The target is 2-amino-4-hydroxy-6-hydroxymethyldihydropteridine diphosphokinase from Moraxellaceae.

Target sequence: MSAIVTVFALAISSNQNREHWTRYAVQQLETLGKCQFSKTYQIPCRQGKGADYYNLAVLLQTHLSFEQLDAFLKQLEKQAGRIRPSHHIPLDMDIVAHGESLNLLQPVASRLPLPFDAVKPLSELWPECPSADVTMPYQIINQ

Starting minibinder: NNKELTEIEISQLEFIIILIAGAIEDLEKVKKSGGKDKESYKLAEILAAVAVYRFENLVEKVKSR

The predicted pose of the binder on its target:
Amino acid sequence: MSAIVTVFALAISSNQNREHWTRYAVQQLETLGKCQFSKTYQIPCRQGKGADYYNLAVLLQTHLSFEQLDAFLKQLEKQAGRIRPSHHIPLDMDIVAHGESLNLLQPVASRLPLPFDAVKPLSELWPECPSADVTMPYQIINQ
Amino acid sequence: NNKELTEIEISQLEFIIILIAGAIEDLEKVKKSGGKDKESYKLAEILAAVAVYRFENLVEKVKSR
């Protein structure tokens, strides 16, 4: 555990049992530190092959390191039964940025460019979130 | 402190168990490799540390309510 608090920006998506798995992910993240959540958005699969996704973003303040948080997220995905490759994603959780504070968030280079389904919810929480090149239709989900 | 765990707290405990099981799985790989699987060792250390962090948070939450 780090003695310092790090701010993480997370993208969460699901297109299989999506209400259950997004709710479960929210509950588990709330145990790691202080969370702020975006609205949940329903967005079509970018490739057109799967069901529409629920997408939301999180700002998480925690003492976990990047590696510790990443391992935690991967175990959540594994518990949800994620099988790769697949057009049926029960849970996908990515660290997309981190820093000492919200105004010092730095994007994770391997996640750039961010897709619209991540950018839309992230933009509610992160004013300097990079733009998406392509927009998509969406619905706001009350859950 | 003799409080019963809530349904949410039981769900949190269940995931702590999953983290520990993951750490055990990776430690078994290290043992099978004769201690040579450094990647599994690192992951086991990470998962164990997160499990302890989560459990300490749960203990503190139960005590403070």
């Amino acid at each position: 555990m780090s003695a310092i608090v790090t701010v993480f920006a997370l993208a969460i998506s699901s297109n299989q049992n999506r209400e259950h798995w997004t709710r479960y992910a929210v509950q588990q993240l709330e145990t790691l530190g202080k969370c702020q959540f975006s609205k949940t958005y329903q967005i079509p699969c970018r490739q057109g092959k799967g069901a529409d996704y629920y997408n939301l973003a999180v700002l998480l303040q925690t003492h976990l390191s990047f590696e510790q948080l990443d391992a935690f997220l991967k175990q959540l995905e594994k518990q949800a039964g994620r099988i790769r490759p697949s057009h049926h994603i029960p849970l996908d959780m990515d660290i997309v940025a981190h820093g000492e504070s919200l105004n010092l968030l730095q994007p994770v280079a391997s996640r750039l460019p961010l897709p619209f389904d991540a950018v839309k919810p992230l933009s509610e929480l992160w004013p300097e979130c990079p733009s998406a090149d392509v927009t998509m239709p969406y619905q706001i989900i009350n859950q | 402190n003799n409080k019963e765990l809530t349904e949410i707290e039981i769900s949190q405990l269940e995931f702590i168990i999953i983290l520990i099981a993951g750490a055990i799985e990776d430690l078994e790989k290290v043992k099978k490799s004769g201690g040579k699987d450094k990647e599994s060792y690192k992951l086991a250390e990470i998962l164990a540390a997160v499990a302890v962090y989560r459990f300490e948070n749960l203990v503190e939450k139960v005590k403070s309510r």

All structures and binding effects here are computed rather than measured, so they may be mistaken.

What happens when the starting binder takes Q12F+A49L? Predicted binding is reduced. In the parent, Q12 on the first helix rests against target T31, while A49 on the second only grazes target M1 and Q68. With both enlarged, the binder cannot be placed reliably, and either mutation could be responsible.

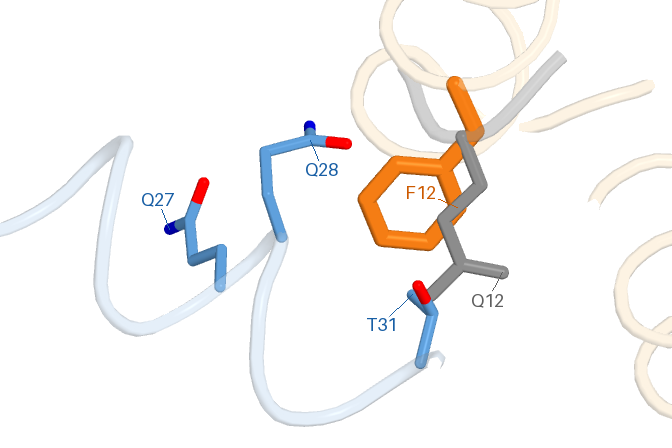
Q12F near target Q27, Q28 and T31, with the old side chain gray, the new one orange and target residues blue. Only one of the repeated predictions is pictured each time, with dashes for its possible hydrogen bonds; the text counts only contacts that most of the models share.

How does A49R+V50Q fare? It is predicted to be deleterious, with an uncertain binding position. The parent's V50 lies against target Q68 and F72. A polar glutamine may suit that aromatic neighbor poorly, though the long, charged arginine could also interfere.

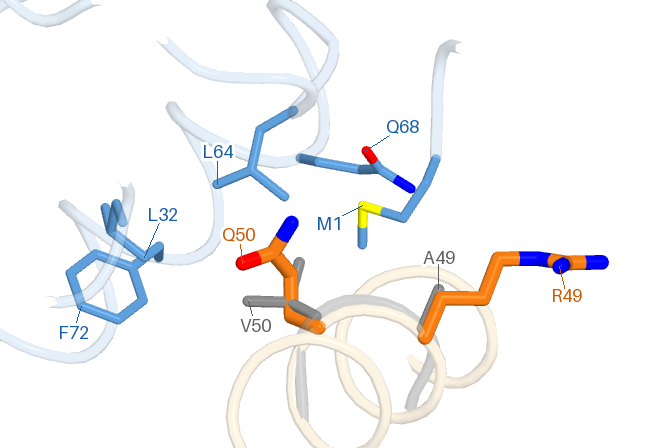
A49R+V50Q overlaid on the parent's pose, near target M1, L32, L64, Q68 and F72.

What about L47K+A49Q? This pair is expected to reduce affinity, and again no dependable complex emerges. Binder L47 normally meets target A71 and Q75, so lysine puts a charge where a nonpolar contact was, while glutamine adds bulk at position 49.

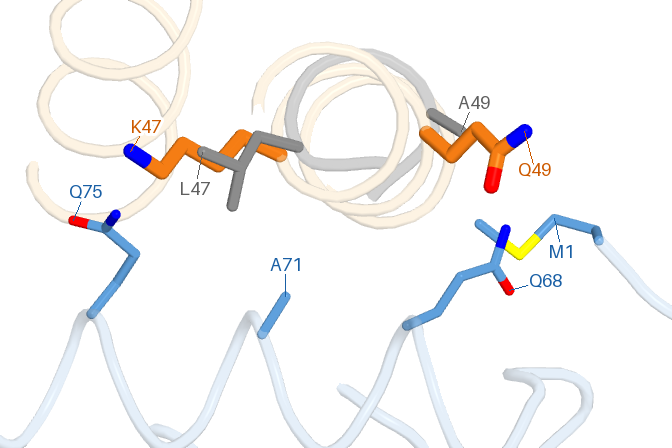
L47K+A49Q overlaid on the parent's pose, near target M1, Q68, A71 and Q75.

Where does K42S+A49L lead? Predicted binding is greatly reduced, and the binding mode is unresolved. Serine cannot keep the salt bridge between binder K42 and target E67. Every replacement of A49 also accompanies a loss, hinting that a small residue fits there, though none is tested alone.

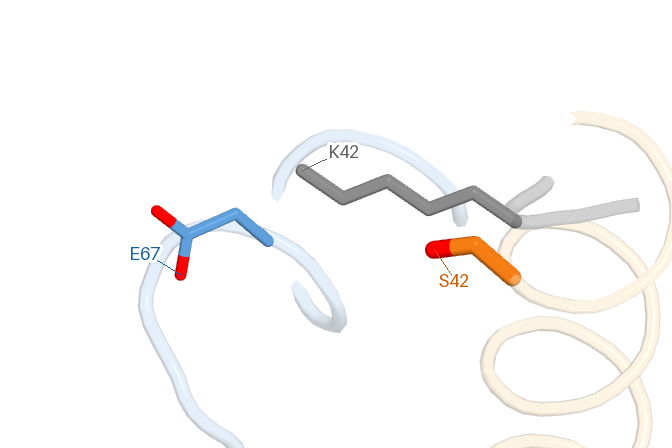
K42S beside target E67.

What does I10K+I18V do? It is expected to enhance affinity greatly, and this design becomes the parent. Binder position 10 has no steady target contact before or after. I18 leans on target Q79, whereas the shorter valine only brushes Q75 and Q79. Elsewhere, binder I8 reaches target Q27, and binder R54 gains a hydrogen bond to the backbone of target Q28. The helices may settle differently, but the mutated residues' own contacts do not explain the gain.

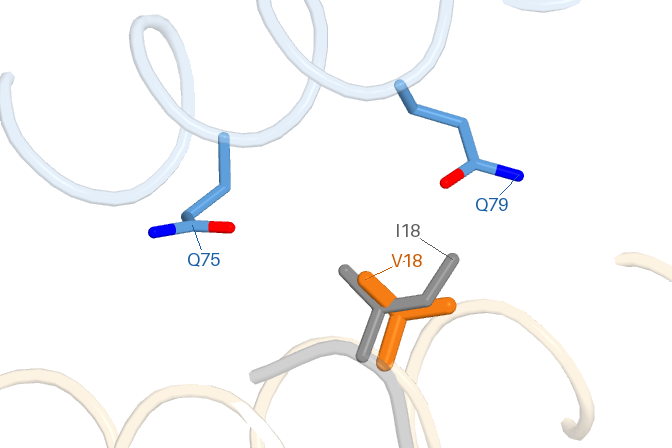
I18V beside target Q75 and Q79.

How does this parent respond to F15V+N57Y? The pair is predicted to be strongly deleterious. Binder F15 spans target Q28, F72, Q75, L76 and Q79, but valine reaches only Q28 and F72. Tyrosine gives up N57's hydrogen bond to the backbone of target T31, and binder V50 also loses target F72. Both mutations remove contacts, so both may contribute.

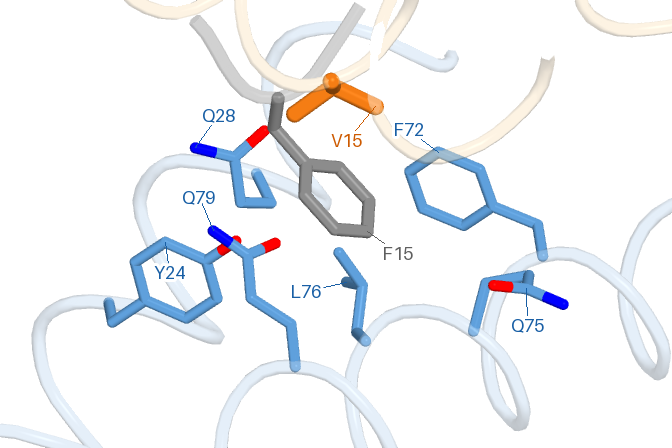
F15V among target Y24, Q28, F72, Q75, L76 and Q79.

And F15I+V50L? Predicted binding is sharply reduced, leaving no trustworthy arrangement to inspect. In the parent, both positions touch target F72. The replacements remain hydrophobic, which suggests that shape matters too: isoleucine lacks the broad ring, and leucine reaches farther than valine.

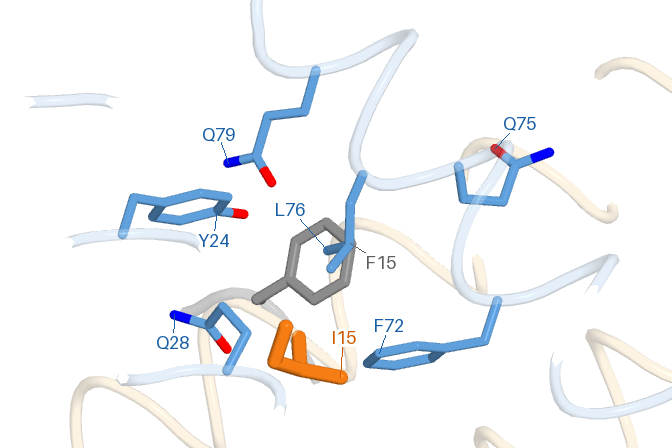
F15I among target Y24, Q28, F72, Q75, L76 and Q79.

What follows from F15N+Y53H? A large reduction in affinity is expected, and the binder's placement is in doubt. The parent's Y53 sits against target M1, L32, H63 and L64, hydrogen bonding to T62 and the backbones of L32 and H63. Smaller, more polar side chains at both aromatic positions probably cover these nonpolar surfaces less well.

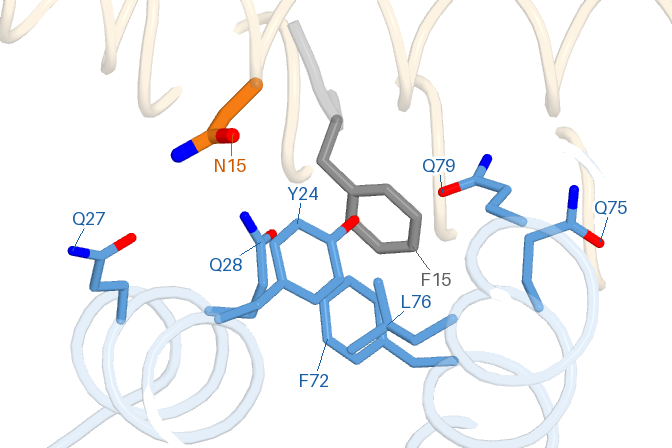
F15N among target Y24, Q27, Q28, F72, Q75, L76 and Q79.

What is the effect of Q12K+Y53F? It is predicted to be highly deleterious, with no settled binding mode. The parent's Q12 touches target T31 and hydrogen bonds to the backbone of Q27. Lysine brings a charge to that spot, while phenylalanine removes the hydroxyl at binder position 53. This design alone cannot separate the two.

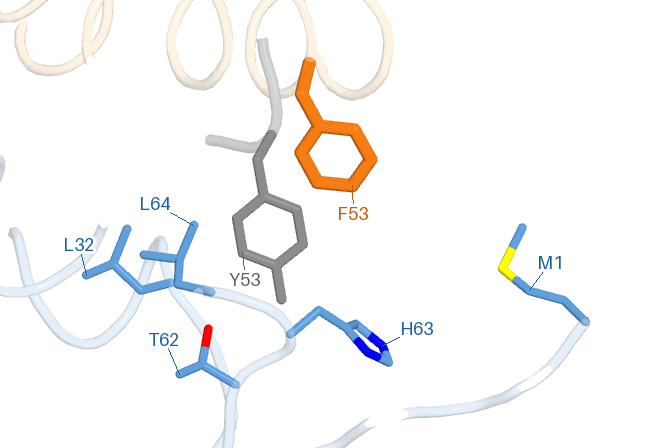
Y53F near target M1, L32, T62, H63 and L64.

What about Q12W+Y53F? Predicted binding is improved, and both mutations are carried forward. Binder W12 preserves the contact with target T31 and the hydrogen bond to the Q27 backbone, while F53 loses the tyrosine's hydrogen bonds and holds mainly to target M1. Binder E14 and V18 engage target Q79, and binder E25 forms a salt bridge with target K78, although the K42 salt bridge and F15's contact with Q79 drop out. Only position 12 differs from the previous design, so the predictions clearly prefer tryptophan to lysine there, perhaps because it offers both a broad face and a hydrogen bond donor.

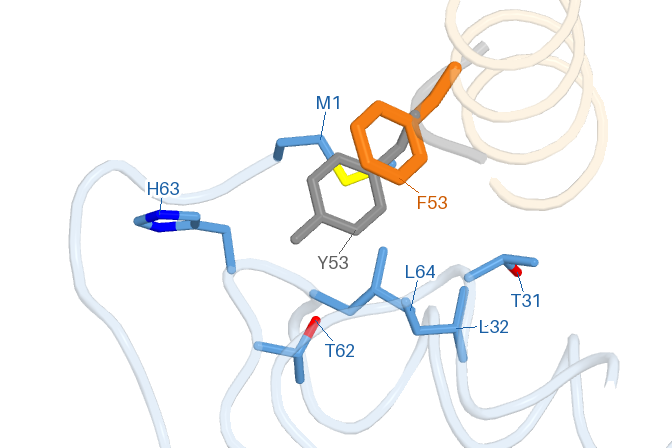
Y53F near target M1, T31, L32, T62, H63 and L64.

How does I46L+R54M turn out? The pair is predicted to be beneficial and gives the new parent. Binder L46 adds target A71 to the contacts isoleucine makes with E67 and Q68. M54 surrenders arginine's hydrogen bond to target T31 but lies against T31, L32 and F72, a largely nonpolar patch that plausibly suits a flexible, uncharged chain. Binder F15 also regains target Q79, while E14 loses it. Neither mutation can take sole credit.

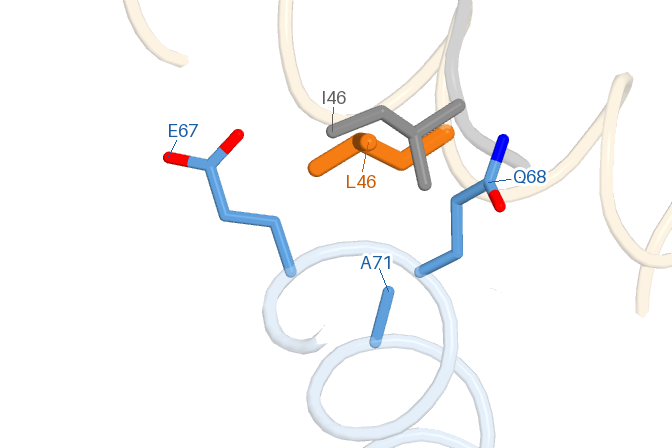
I46L beside target E67, Q68 and A71.

What comes of F53V+M54L? It is expected to reduce affinity. The parent's F53 now covers target M1, L32, H63 and L64, whereas valine scarcely reaches L64. Binder L54 keeps methionine's partners, so the missing ring is the likelier cause.

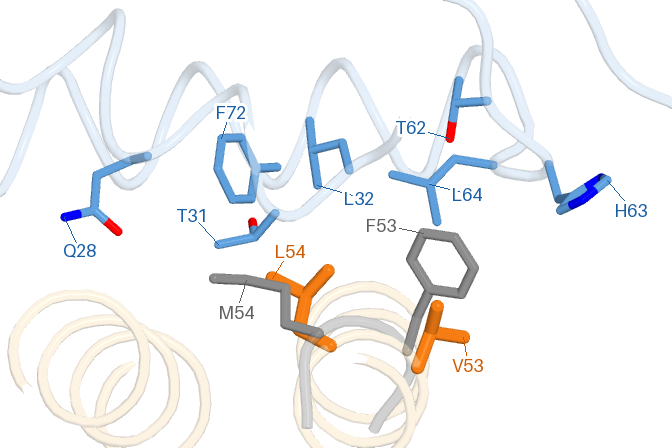
F53V+M54L near target Q28, T31, L32, T62, H63, L64 and F72.

And W12H+V18I? Predicted binding is essentially unchanged, and the parent stays. Histidine loses tryptophan's contact with target Q28 but retains T31 and the hydrogen bond to the Q27 backbone. Isoleucine meets target Q75 and Q79, as valine now does. A smaller ring with a donor seems adequate at binder position 12.

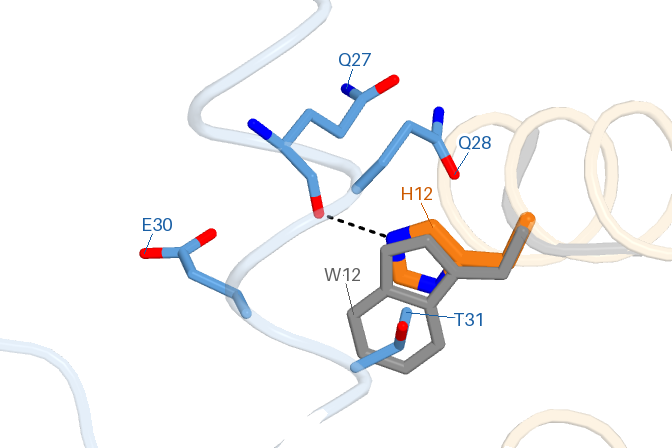
W12H near target Q27, Q28, E30 and T31.

What does S11T+M54Y bring? Predicted binding is reduced. Threonine loses the hydrogen bond from binder S11 to target Q28. Tyrosine keeps methionine's partners and adds hydrogen bonds to the side chain and backbone of target Q28. These evidently do not compensate, whether the cost lies in the lost serine or the bulkier ring.

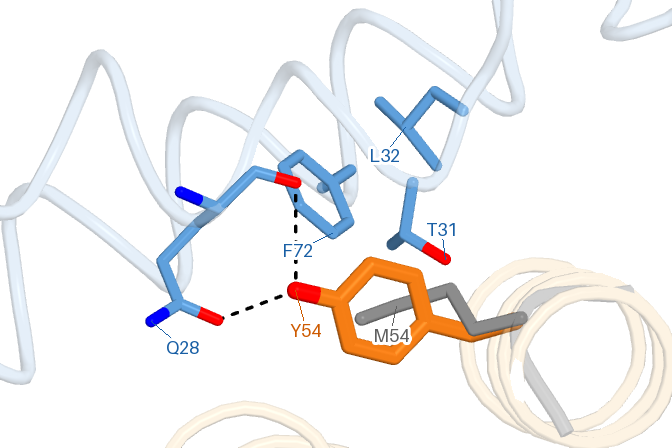
M54Y near target Q28, T31, L32 and F72.

How about F15L+L47K? This combination is predicted to be deleterious. Binder L15 keeps target Q28, F72 and L76 but lets go of Y24, Q75 and Q79, which phenylalanine reaches in this parent. Binder K47 abandons target A71 and only skims Q75. Reduced coverage at both positions probably accounts for the result.

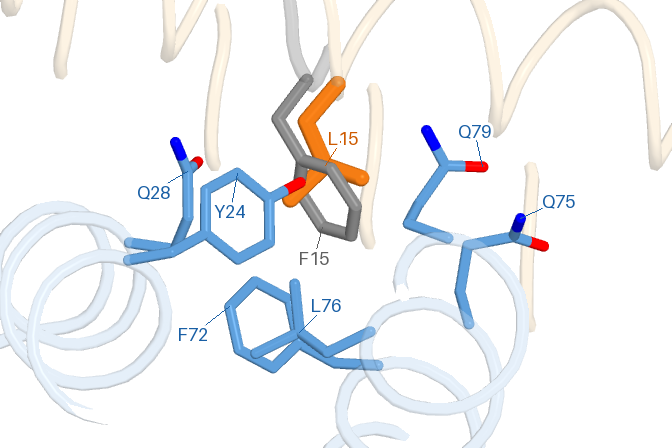
F15L among target Y24, Q28, F72, Q75, L76 and Q79.

What happens with I8L+L46N? The pair is predicted to be neutral and is not kept. Binder L8 touches target Q27 just as isoleucine does. Asparagine loses target A71 but stays against E67 and Q68, polar neighbors that may explain the tolerance, and binder V50 picks up target L64.

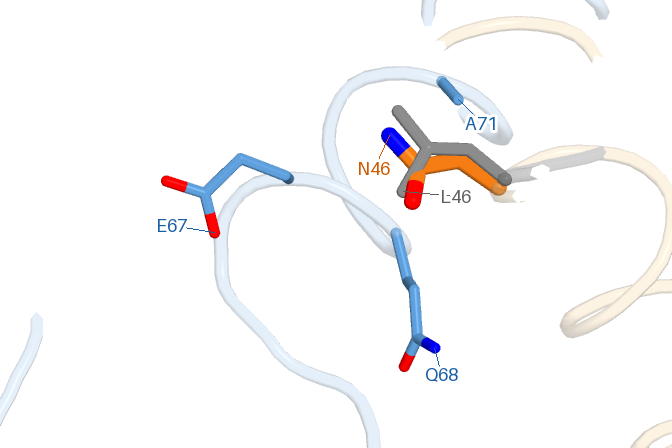
L46N beside target E67, Q68 and A71.

Where does S11A+V50E leave the binder? It is expected to reduce affinity greatly, and the complex can no longer be modelled with confidence. Alanine cannot make serine's hydrogen bond to target Q28. Glutamate puts a charge where valine meets target Q68 and F72, and burying it would probably be costly.

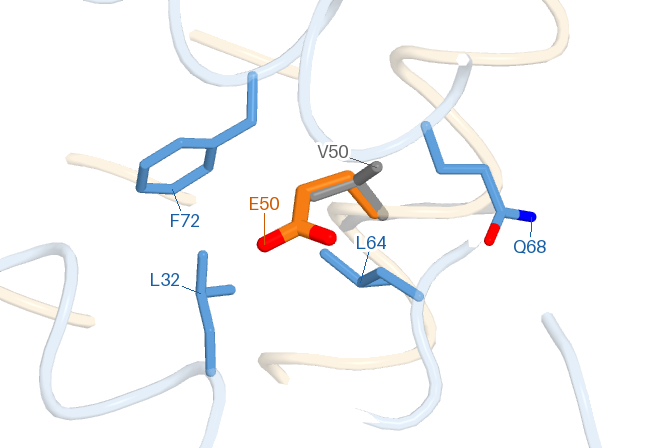
S11A+V50E is shown at V50E, overlaid on the parent's pose near target L32, L64, Q68 and F72.

The best design carries I10K+Q12W+I18V+I46L+Y53F+R54M. Its predicted binding is greatly improved over the start, and its modelled interface is confident, with salt bridges from binder E25 and K42 to target K78 and E67.

Best sequence: NNKELTEIEKSWLEFIIVLIAGAIEDLEKVKKSGGKDKESYKLAELLAAVAVFMFENLVEKVKSR

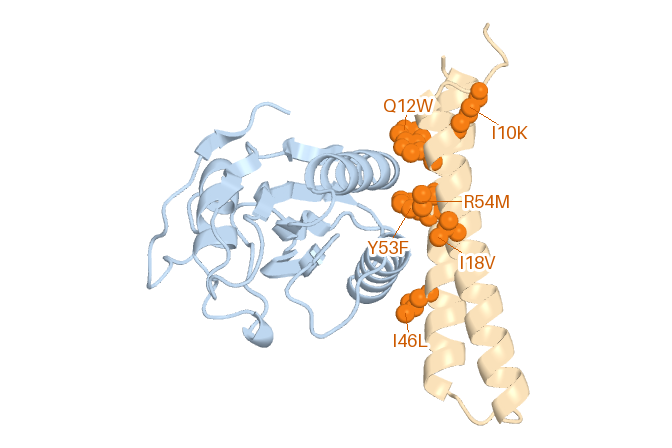
The final complex, with the target pale blue, the binder pale orange and side chains that differ from the start as orange spheres.

What, then, does this target want? The predictions favor nonpolar coverage around target F72 and L32: phenylalanine at binder position 15, a compact valine at 50, an aromatic ring at 53 and a flexible hydrophobe such as methionine at 54, with leucine at 47 against target A71. At binder position 12 they favor tryptophan or histidine, able to hydrogen bond to the target's Q27 backbone. They also favor keeping the polar links from binder S11, K42 and N57, while positions 8, 18 and 46 appear more forgiving.

Since the mutations come in pairs, individual preferences remain inferences. With that caution, the predictions argue against shrinking the rings at binder positions 15 and 53 to small side chains, enlarging A49, placing lysine at 12 or 47, and putting a polar or charged residue at 50.